# Nanobody design against a Fusobacterium FeoA family protein

## The starting design

The starting design was a 125-residue nanobody (VHH) modeled against a FeoA family protein from Fusobacterium. All structures and binding changes reported here are computational predictions, not experimental observations.

Target sequence: MVVPLAFAEQNKYFTIKNINSSSREKITLAEKGICTGNKICLIKNTSDNFIVKIGQCQYVIGFGFARNIMVEC

Starting nanobody: DVQLVESGGGLVQPGGSLRLSCAASGRTISNDIVGWFRQAPGKAREFVVAILRDSSFNDAVSLEGRFTISRDNAKNTVYLQINSLRPEDTAVYYCASITSSPFTFGPLEELAEYWGQGTLVTVSS

Co-folded model of the target and the binder:
């Protein structure tokens, strides 16, 4: 089942299935480890922002980017 | 000018508790993401906990639930309650604030626009 990151269960790692954004946005996300096949953990979200864990690092991702990230549940 | 000033550090015994404060001036931080970081001697600075406008979170692996963050918007201040202190908690503790938007993206530490000077916590062995 593939869902937007915003609907993923918190504190569990999921595999990024695809990213529905422009090539420039995909490159920017990939530089920080957000690309298809990598694992991402949703820590917390609000209406505006998402806190995620990728490897050992915590990232803020604004809703404008996060809405395009699809994960495999 | 925007300033964050940490206070409340000191020497404590193992098992003790401390409450750190991060008081902001020059900017209202009630809508910011405010985070606490710490740096032990000889180690990289590490994330401890952060508070979003209406919630908080921890890295449970690192902290085992011993750190609680809270906010008093009337005082423009964020607090870090540290319980069950251990010698490995000895570090300089920094607060940092991040202006958030729908187009914010990056590591918490790199996004922080304002940093305090830090407050030292020493836990005797």
């Amino acid at each position: 089942m593939v869902v937007p990151l915003a609907f993923a269960e918190q504190n569990k790692y999921f595999t990024i299935k695809n990213i529905n954004s422009s090539s420039r946005e995909k490159i920017t996300l990939a530089e920080k480890g957000i690309c298809t096949g990598n694992k991402i953990c949703l820590i917390k979200n609000t209406s505006d922002n998402f806190i995620v864990k990728i490897g050992q690092c915590q990232y803020v991702i604004g809703f404008g980017f996060a809405r395009n990230i699809m994960v495999e549940c | 000018d925007v300033q964050l000033v940490e206070s409340g550090g000191g020497l404590v015994q193992p098992g003790g508790s401390l409450r750190l404060s991060c008081a902001a001036s020059g900017r209202t931080i009630s809508n910011d993401i405010v985070g606490w970081f710490r740096q032990a001697p000889g180690k990289a600075r590490e994330f401890v906990v952060a508070i979003l406008r209406d919630s908080s979170f921890n890295d449970a692996v690192s902290l085992e639930g011993r750190f609680t963050i809270s906010r008093d918007n009337a005082k423009n201040t964020v607090y870090l309650q540290i319980n069950s202190l251990r010698p490995e908690d000895t570090a300089v503790y920094y607060c940092a604030s991040i202006t958030s938007s729908p187009f914010t993206f990056g590591p918490l530490e790199e996004l922080a626009e304002y940093w305090g000077q830090g407050t030292l916590v020493t836990v005797s062995s």

Residues are numbered sequentially along each chain, not by an antibody scheme.

The nanobody's CDR3 ran along a target strand, with binder T104, G106 and L108 making backbone hydrogen bonds to target G62, V60 and Q58. Binder F105 sat among target T28, L29, K32, I34, I61 and F65, while binder I33, L108 and L111 gathered around target V60. CDR2 covered an adjoining surface, where binder L52 and F57 touched target I51, and binder D59 formed a salt bridge with target K53.

## Step 1: F105K

All told, the F105K variant was predicted to bind far more weakly than the start. Binder F105 had occupied a largely nonpolar patch, and with lysine the model found no reliable placement for the nanobody. A positive charge among hydrophobic side chains and beside target K32 was probably costly. The start remained the running best.

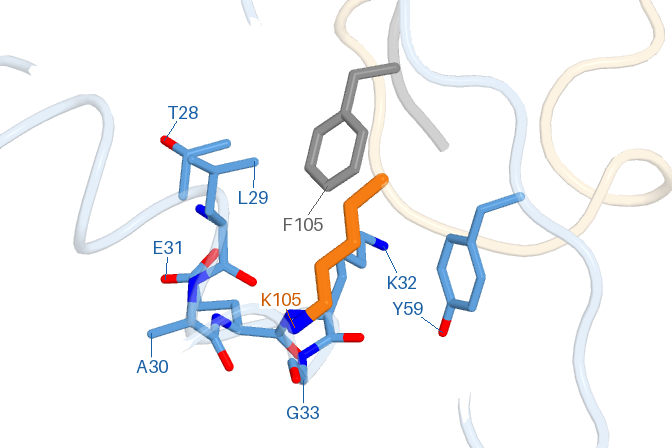
F105K laid onto the earlier pose near target T28, L29 and K32, with the old side chain gray, the new one orange and target residues blue. In every panel, a dashed line is a polar contact in that particular model; the text goes by what most predictions agree on, which may be fewer bonds.

## Step 2: F57W

The modeled complex suggested that F57W tightened binding. Binder W57 kept phenylalanine's contacts with target I43, K44 and I51 and added a hydrogen bond to target Q58. The indole ring offers both a broad face and an NH donor, which plausibly suited this partly polar surface. F57W became the running best.

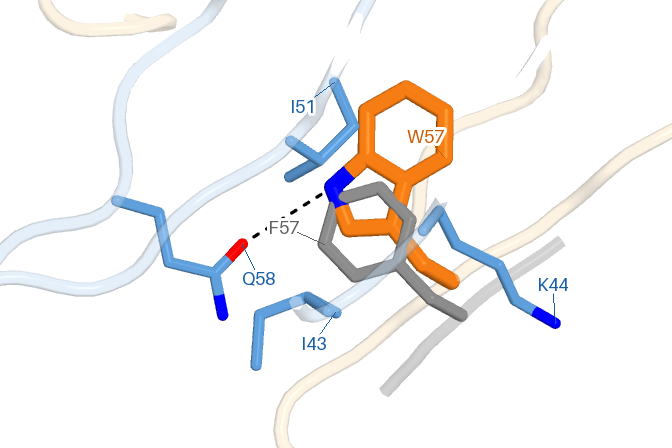
F57W with target I43, K44, I51 and Q58.

## Step 3: F103M+G106L

Predicted affinity for F103M+G106L fell far below the running best, and the binding geometry became uncertain. Binder F103 had only grazed target F65, whereas binder G106 had paired its backbone with target V60. A leucine may have crowded that close pairing, though the two changes were not separated. Both were dropped.

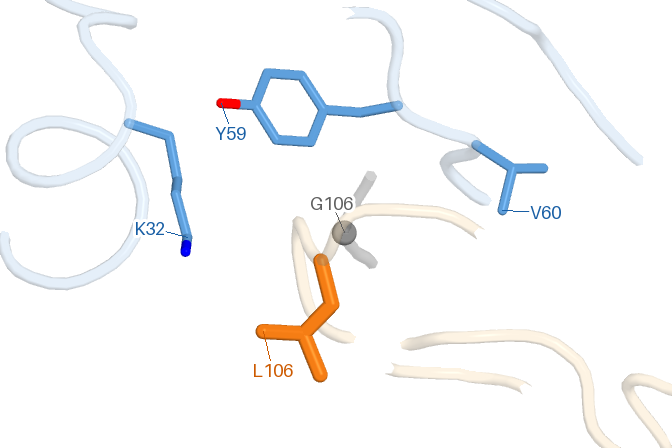
G106L with target K32, Y59 and V60.

## Step 4: L52R+T104L

With L52R+T104L, computed binding went up. Binder L52 had rested against target T46 and N49. Arginine hydrogen-bonded to both and formed a salt bridge with target D48, while binder R53 gave up its own bridge to D48 for a hydrogen bond to target S47. Binder L104 retained threonine's contact with target V60 and backbone bond to G62.

Arginine seemed well matched to this polar, acidic loop, and leucine to the nonpolar V60, but neither could be credited alone. Both entered the running best.

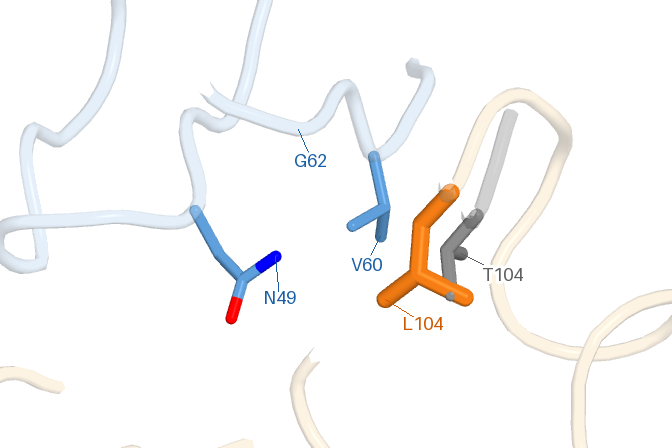
T104L with target N49, V60 and G62.

## Step 5: R53L+L104S

The predicted interface of R53L+L104S was much worse than that of the running best, with no dependable pose. Leucine could not reproduce binder R53's side-chain hydrogen bonding at target S47, and serine offered little of binder L104's nonpolar surface to target V60. Either loss might have mattered, and neither change was kept.

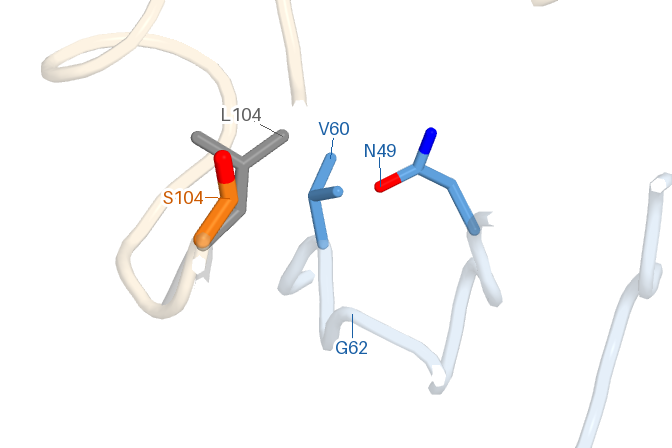
L104S with target N49, V60 and G62.

## Step 6: S55L+P102N

In the S55L+P102N variant, modeled recognition of the target was poorer. Binder L55 added target T46 to serine's contact with K44, and binder N102 preserved the backbone bond to target G64. Binder I33 also met target V60, but the hydrogen bonds from binder R52 to target N49 and from binder R53 to target S47 disappeared. Extra bulk or the loss of proline's rigidity may have shifted the loops. The running best stood.

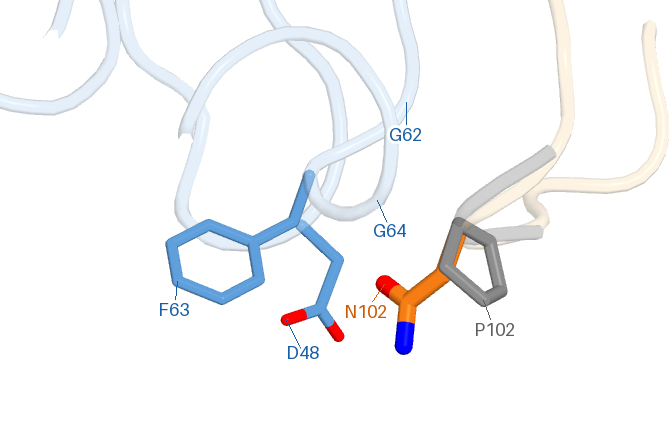
P102N with target D48, G62, F63 and G64.

## Step 7: F103L+P107Y

Overall, F103L+P107Y was expected to bind more weakly. Binder position 103 stayed marginal, brushing target F65 but no longer G62. Binder Y107 reached target C57 as well as Y59, and binder R53 regained its salt bridge with target D48. These contacts did not explain the decline, although proline may have helped hold CDR3 in shape. The pair was discarded.

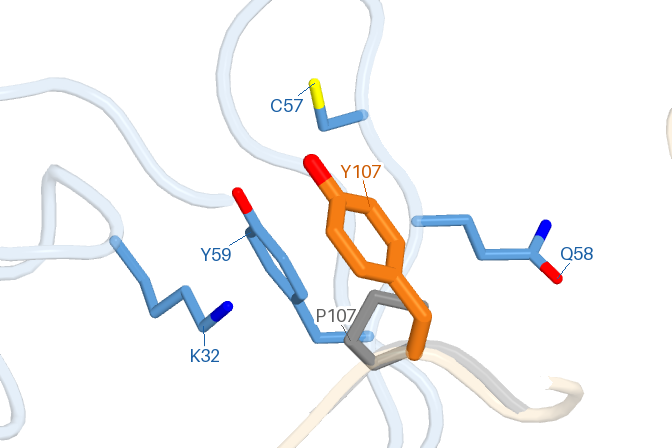
P107Y with target K32, C57, Q58 and Y59.

## Step 8: W57Y+N58Y

Modeling indicated that W57Y+N58Y loosened binding greatly, leaving no trustworthy complex. Binder W57 had lain against target K44 and I51, and both it and binder N58 had hydrogen-bonded to target Q58, the latter through a backbone contact. Tyrosine places its donor differently from tryptophan, and a second ring next door may have distorted CDR2. The running best was unchanged.

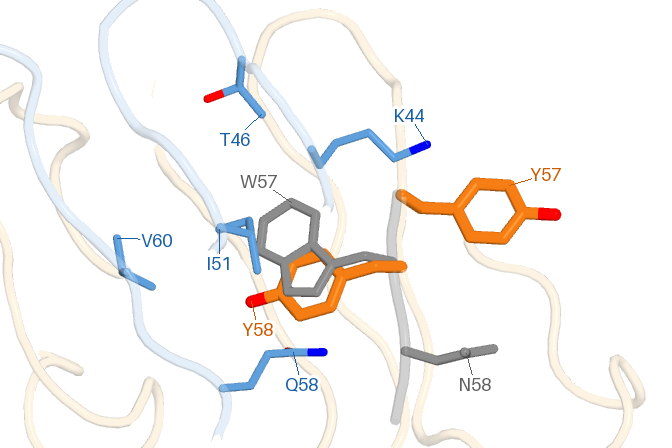
W57Y+N58Y laid onto the earlier pose, with target K44, T46, I51, Q58 and V60.

## Step 9: G106D

Predicted affinity declined steeply with G106D, and the nanobody could not be placed with confidence. This change isolated the binder glycine that paired with the backbone of target V60. Together with step 3, it suggested that the position had little room for a side chain, whether nonpolar or charged. Glycine stayed.

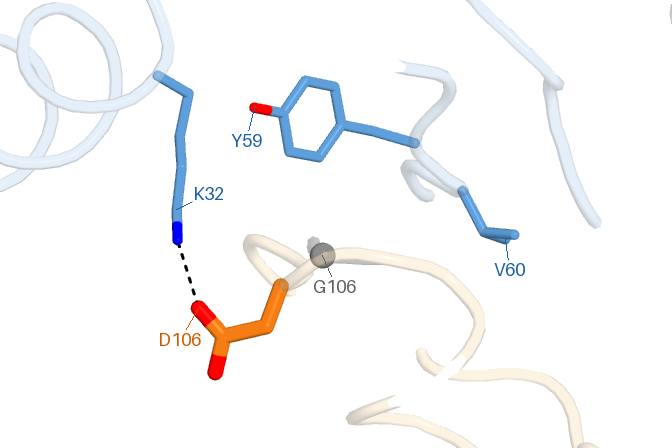
G106D with target K32, Y59 and V60.

## Step 10: L104F

For L104F, computed binding went down sharply. Binder F104 still touched target V60 and bonded to the backbone of G62, and binder I33 gained contact with V60. However, binder R52 lost hydrogen bonds to target T46 and N49, and binder R53 lost its bond to S47. The larger ring may have pushed CDR2 away from that loop. Leucine was retained.

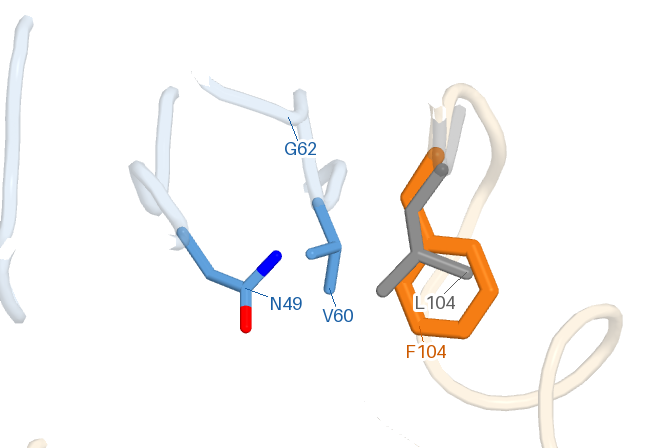
L104F with target N49, V60 and G62.

## Step 11: L104I

The L104I interface was predicted to be about as good as that of the running best. Isoleucine preserved the contacts with target V60 and G62. Binder I33 picked up V60, while binder R52 lost its bond to target N49. An aliphatic side chain of leucine's size apparently fitted despite different branching. With no clear gain, leucine stayed.

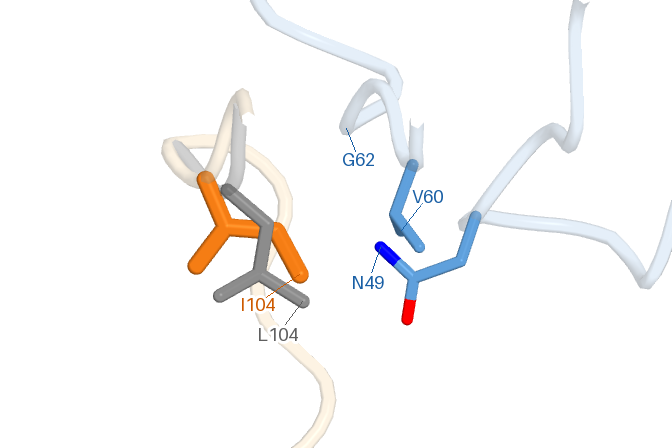
L104I with target N49, V60 and G62.

## Step 12: N58F+L111R

Predicted recognition was far poorer in N58F+L111R, which gave no convincing docked arrangement. Binder N58 had made a backbone contact with target Q58, and binder L111 had helped cover target V60. An aromatic at 58 could have reshaped CDR2, or arginine could have brought charge into a nonpolar cluster. Neither change was carried forward.

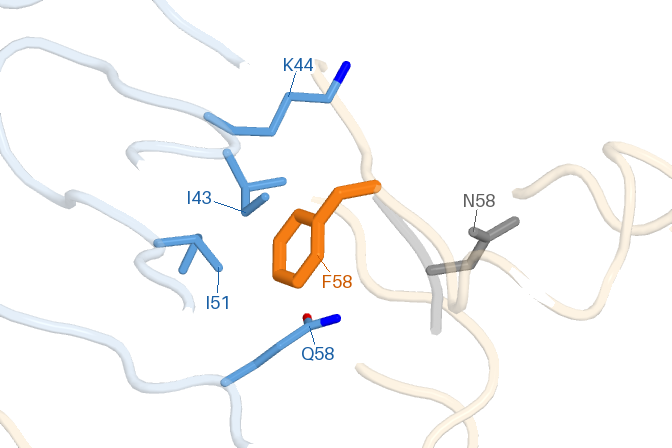
N58F with target I43, K44, I51 and Q58.

## Step 13: S101T+P102G

Taken together, S101T+P102G was predicted to bind much more weakly, and its pose was unresolved. Binder S101 and P102 had made backbone hydrogen bonds with target N49 and G64, respectively. Such bonds depend on loop shape, which threonine's branching or glycine's flexibility may have disturbed. The running best stood.

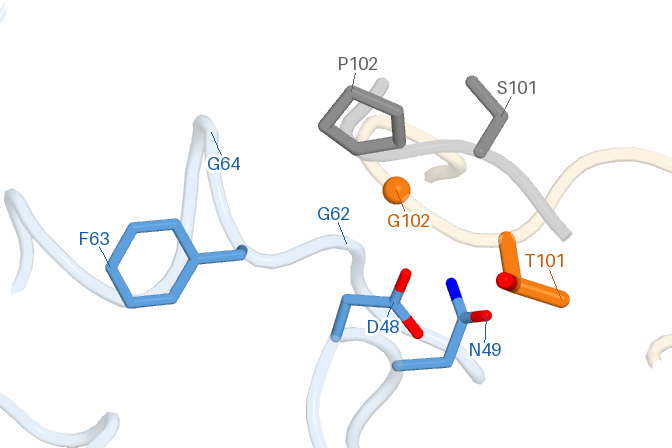
S101T+P102G laid onto the earlier pose, with target D48, N49, G62, F63 and G64.

## Step 14: W57Q+P102K

The model pointed to far looser binding for W57Q+P102K and could not settle on a complex. Glutamine could still donate a hydrogen bond, but lacked the ring that binder W57 had laid against target K44 and I51. Lysine removed binder P102's constraint beside target G64. Either could have contributed, and both were dropped.

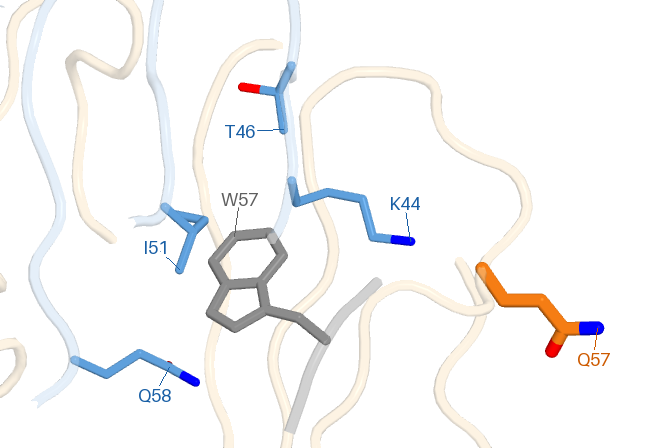
W57Q laid onto the earlier pose, with target K44, T46, I51 and Q58.

## Step 15: S101I+P107V

Expected affinity for S101I+P107V dropped far below the running best, with no credible binding mode. Binder S101 had bonded to target N49, and binder P107 had leaned on target Y59. Two β-branched replacements may have altered the CDR3 backbone, though their effects could not be separated. Neither was adopted.

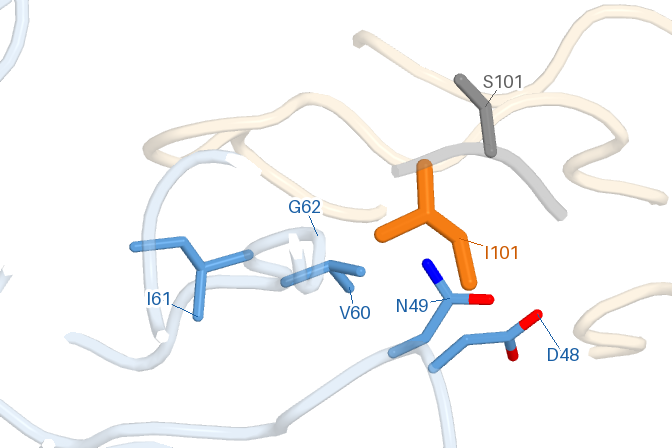
S101I with target D48, N49, V60, I61 and G62.

## Step 16: S100G+F105V

With S100G+F105V, predicted binding went up. Binder G100 lost serine's hydrogen bond to target N49 and scarcely reached it. Binder V105 kept only target K32 and F65 from phenylalanine's broad contact patch. Elsewhere, binder I33 met target V60, framework F47 met target Q58, and binder R53 bonded to the backbone of target T46.

The local losses did not explain the gain, but smaller side chains may have let the whole nanobody seat better. Unlike lysine in step 1, valine kept position 105 nonpolar. The pair became the running best.

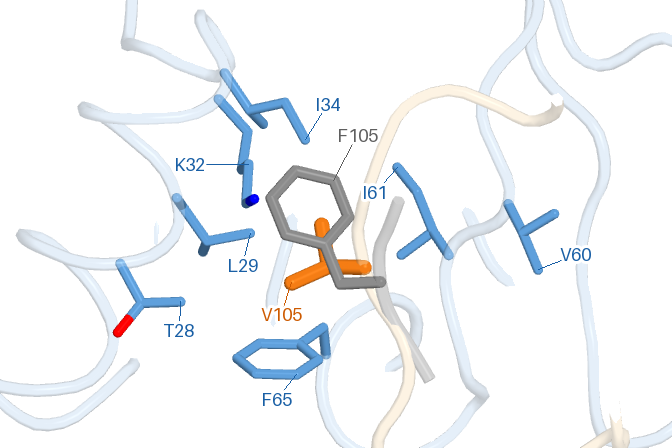
F105V with target T28, L29, K32, I34, V60, I61 and F65.

## The final design

The best design overall carried L52R+F57W+S100G+T104L+F105V. It was predicted to bind far better than the start, with moderate confidence in the modeled interface.

Final nanobody: DVQLVESGGGLVQPGGSLRLSCAASGRTISNDIVGWFRQAPGKAREFVVAIRRDSSWNDAVSLEGRFTISRDNAKNTVYLQINSLRPEDTAVYYCASITGSPFLVGPLEELAEYWGQGTLVTVSS

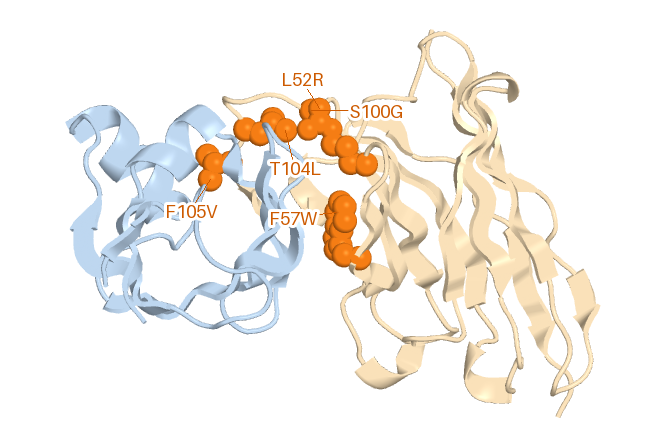
The final complex, with the target pale blue, the binder pale orange and side chains that differ from the start as orange spheres.

## What this target wants from a binder

The predictions favored a CDR3 that paired its backbone with target Q58, V60 and G62, with glycine at binder 106. Around target V60 they favored nonpolar cover from binder I33, L111 and a leucine or isoleucine at 104. Binder 105, facing target K32 and F65, suited a nonpolar residue, and valine sufficed alongside G100.

In CDR2, the predictions favored tryptophan at binder 57, spanning target I43, K44 and I51 and hydrogen-bonding to Q58. The best design also set binder R52 and R53 against the polar target loop from T46 to N49, and kept binder D59 paired with target K53.

The clearest things to avoid were lysine at binder 105, aspartate at 106 and phenylalanine at 104. Every variant replacing binder N58, S101, P102 or P107 also fared worse, though always with a second change, so keeping them was the cautious choice. Added local contacts did not guarantee better predicted binding, and the fit of both loops together appeared to matter more.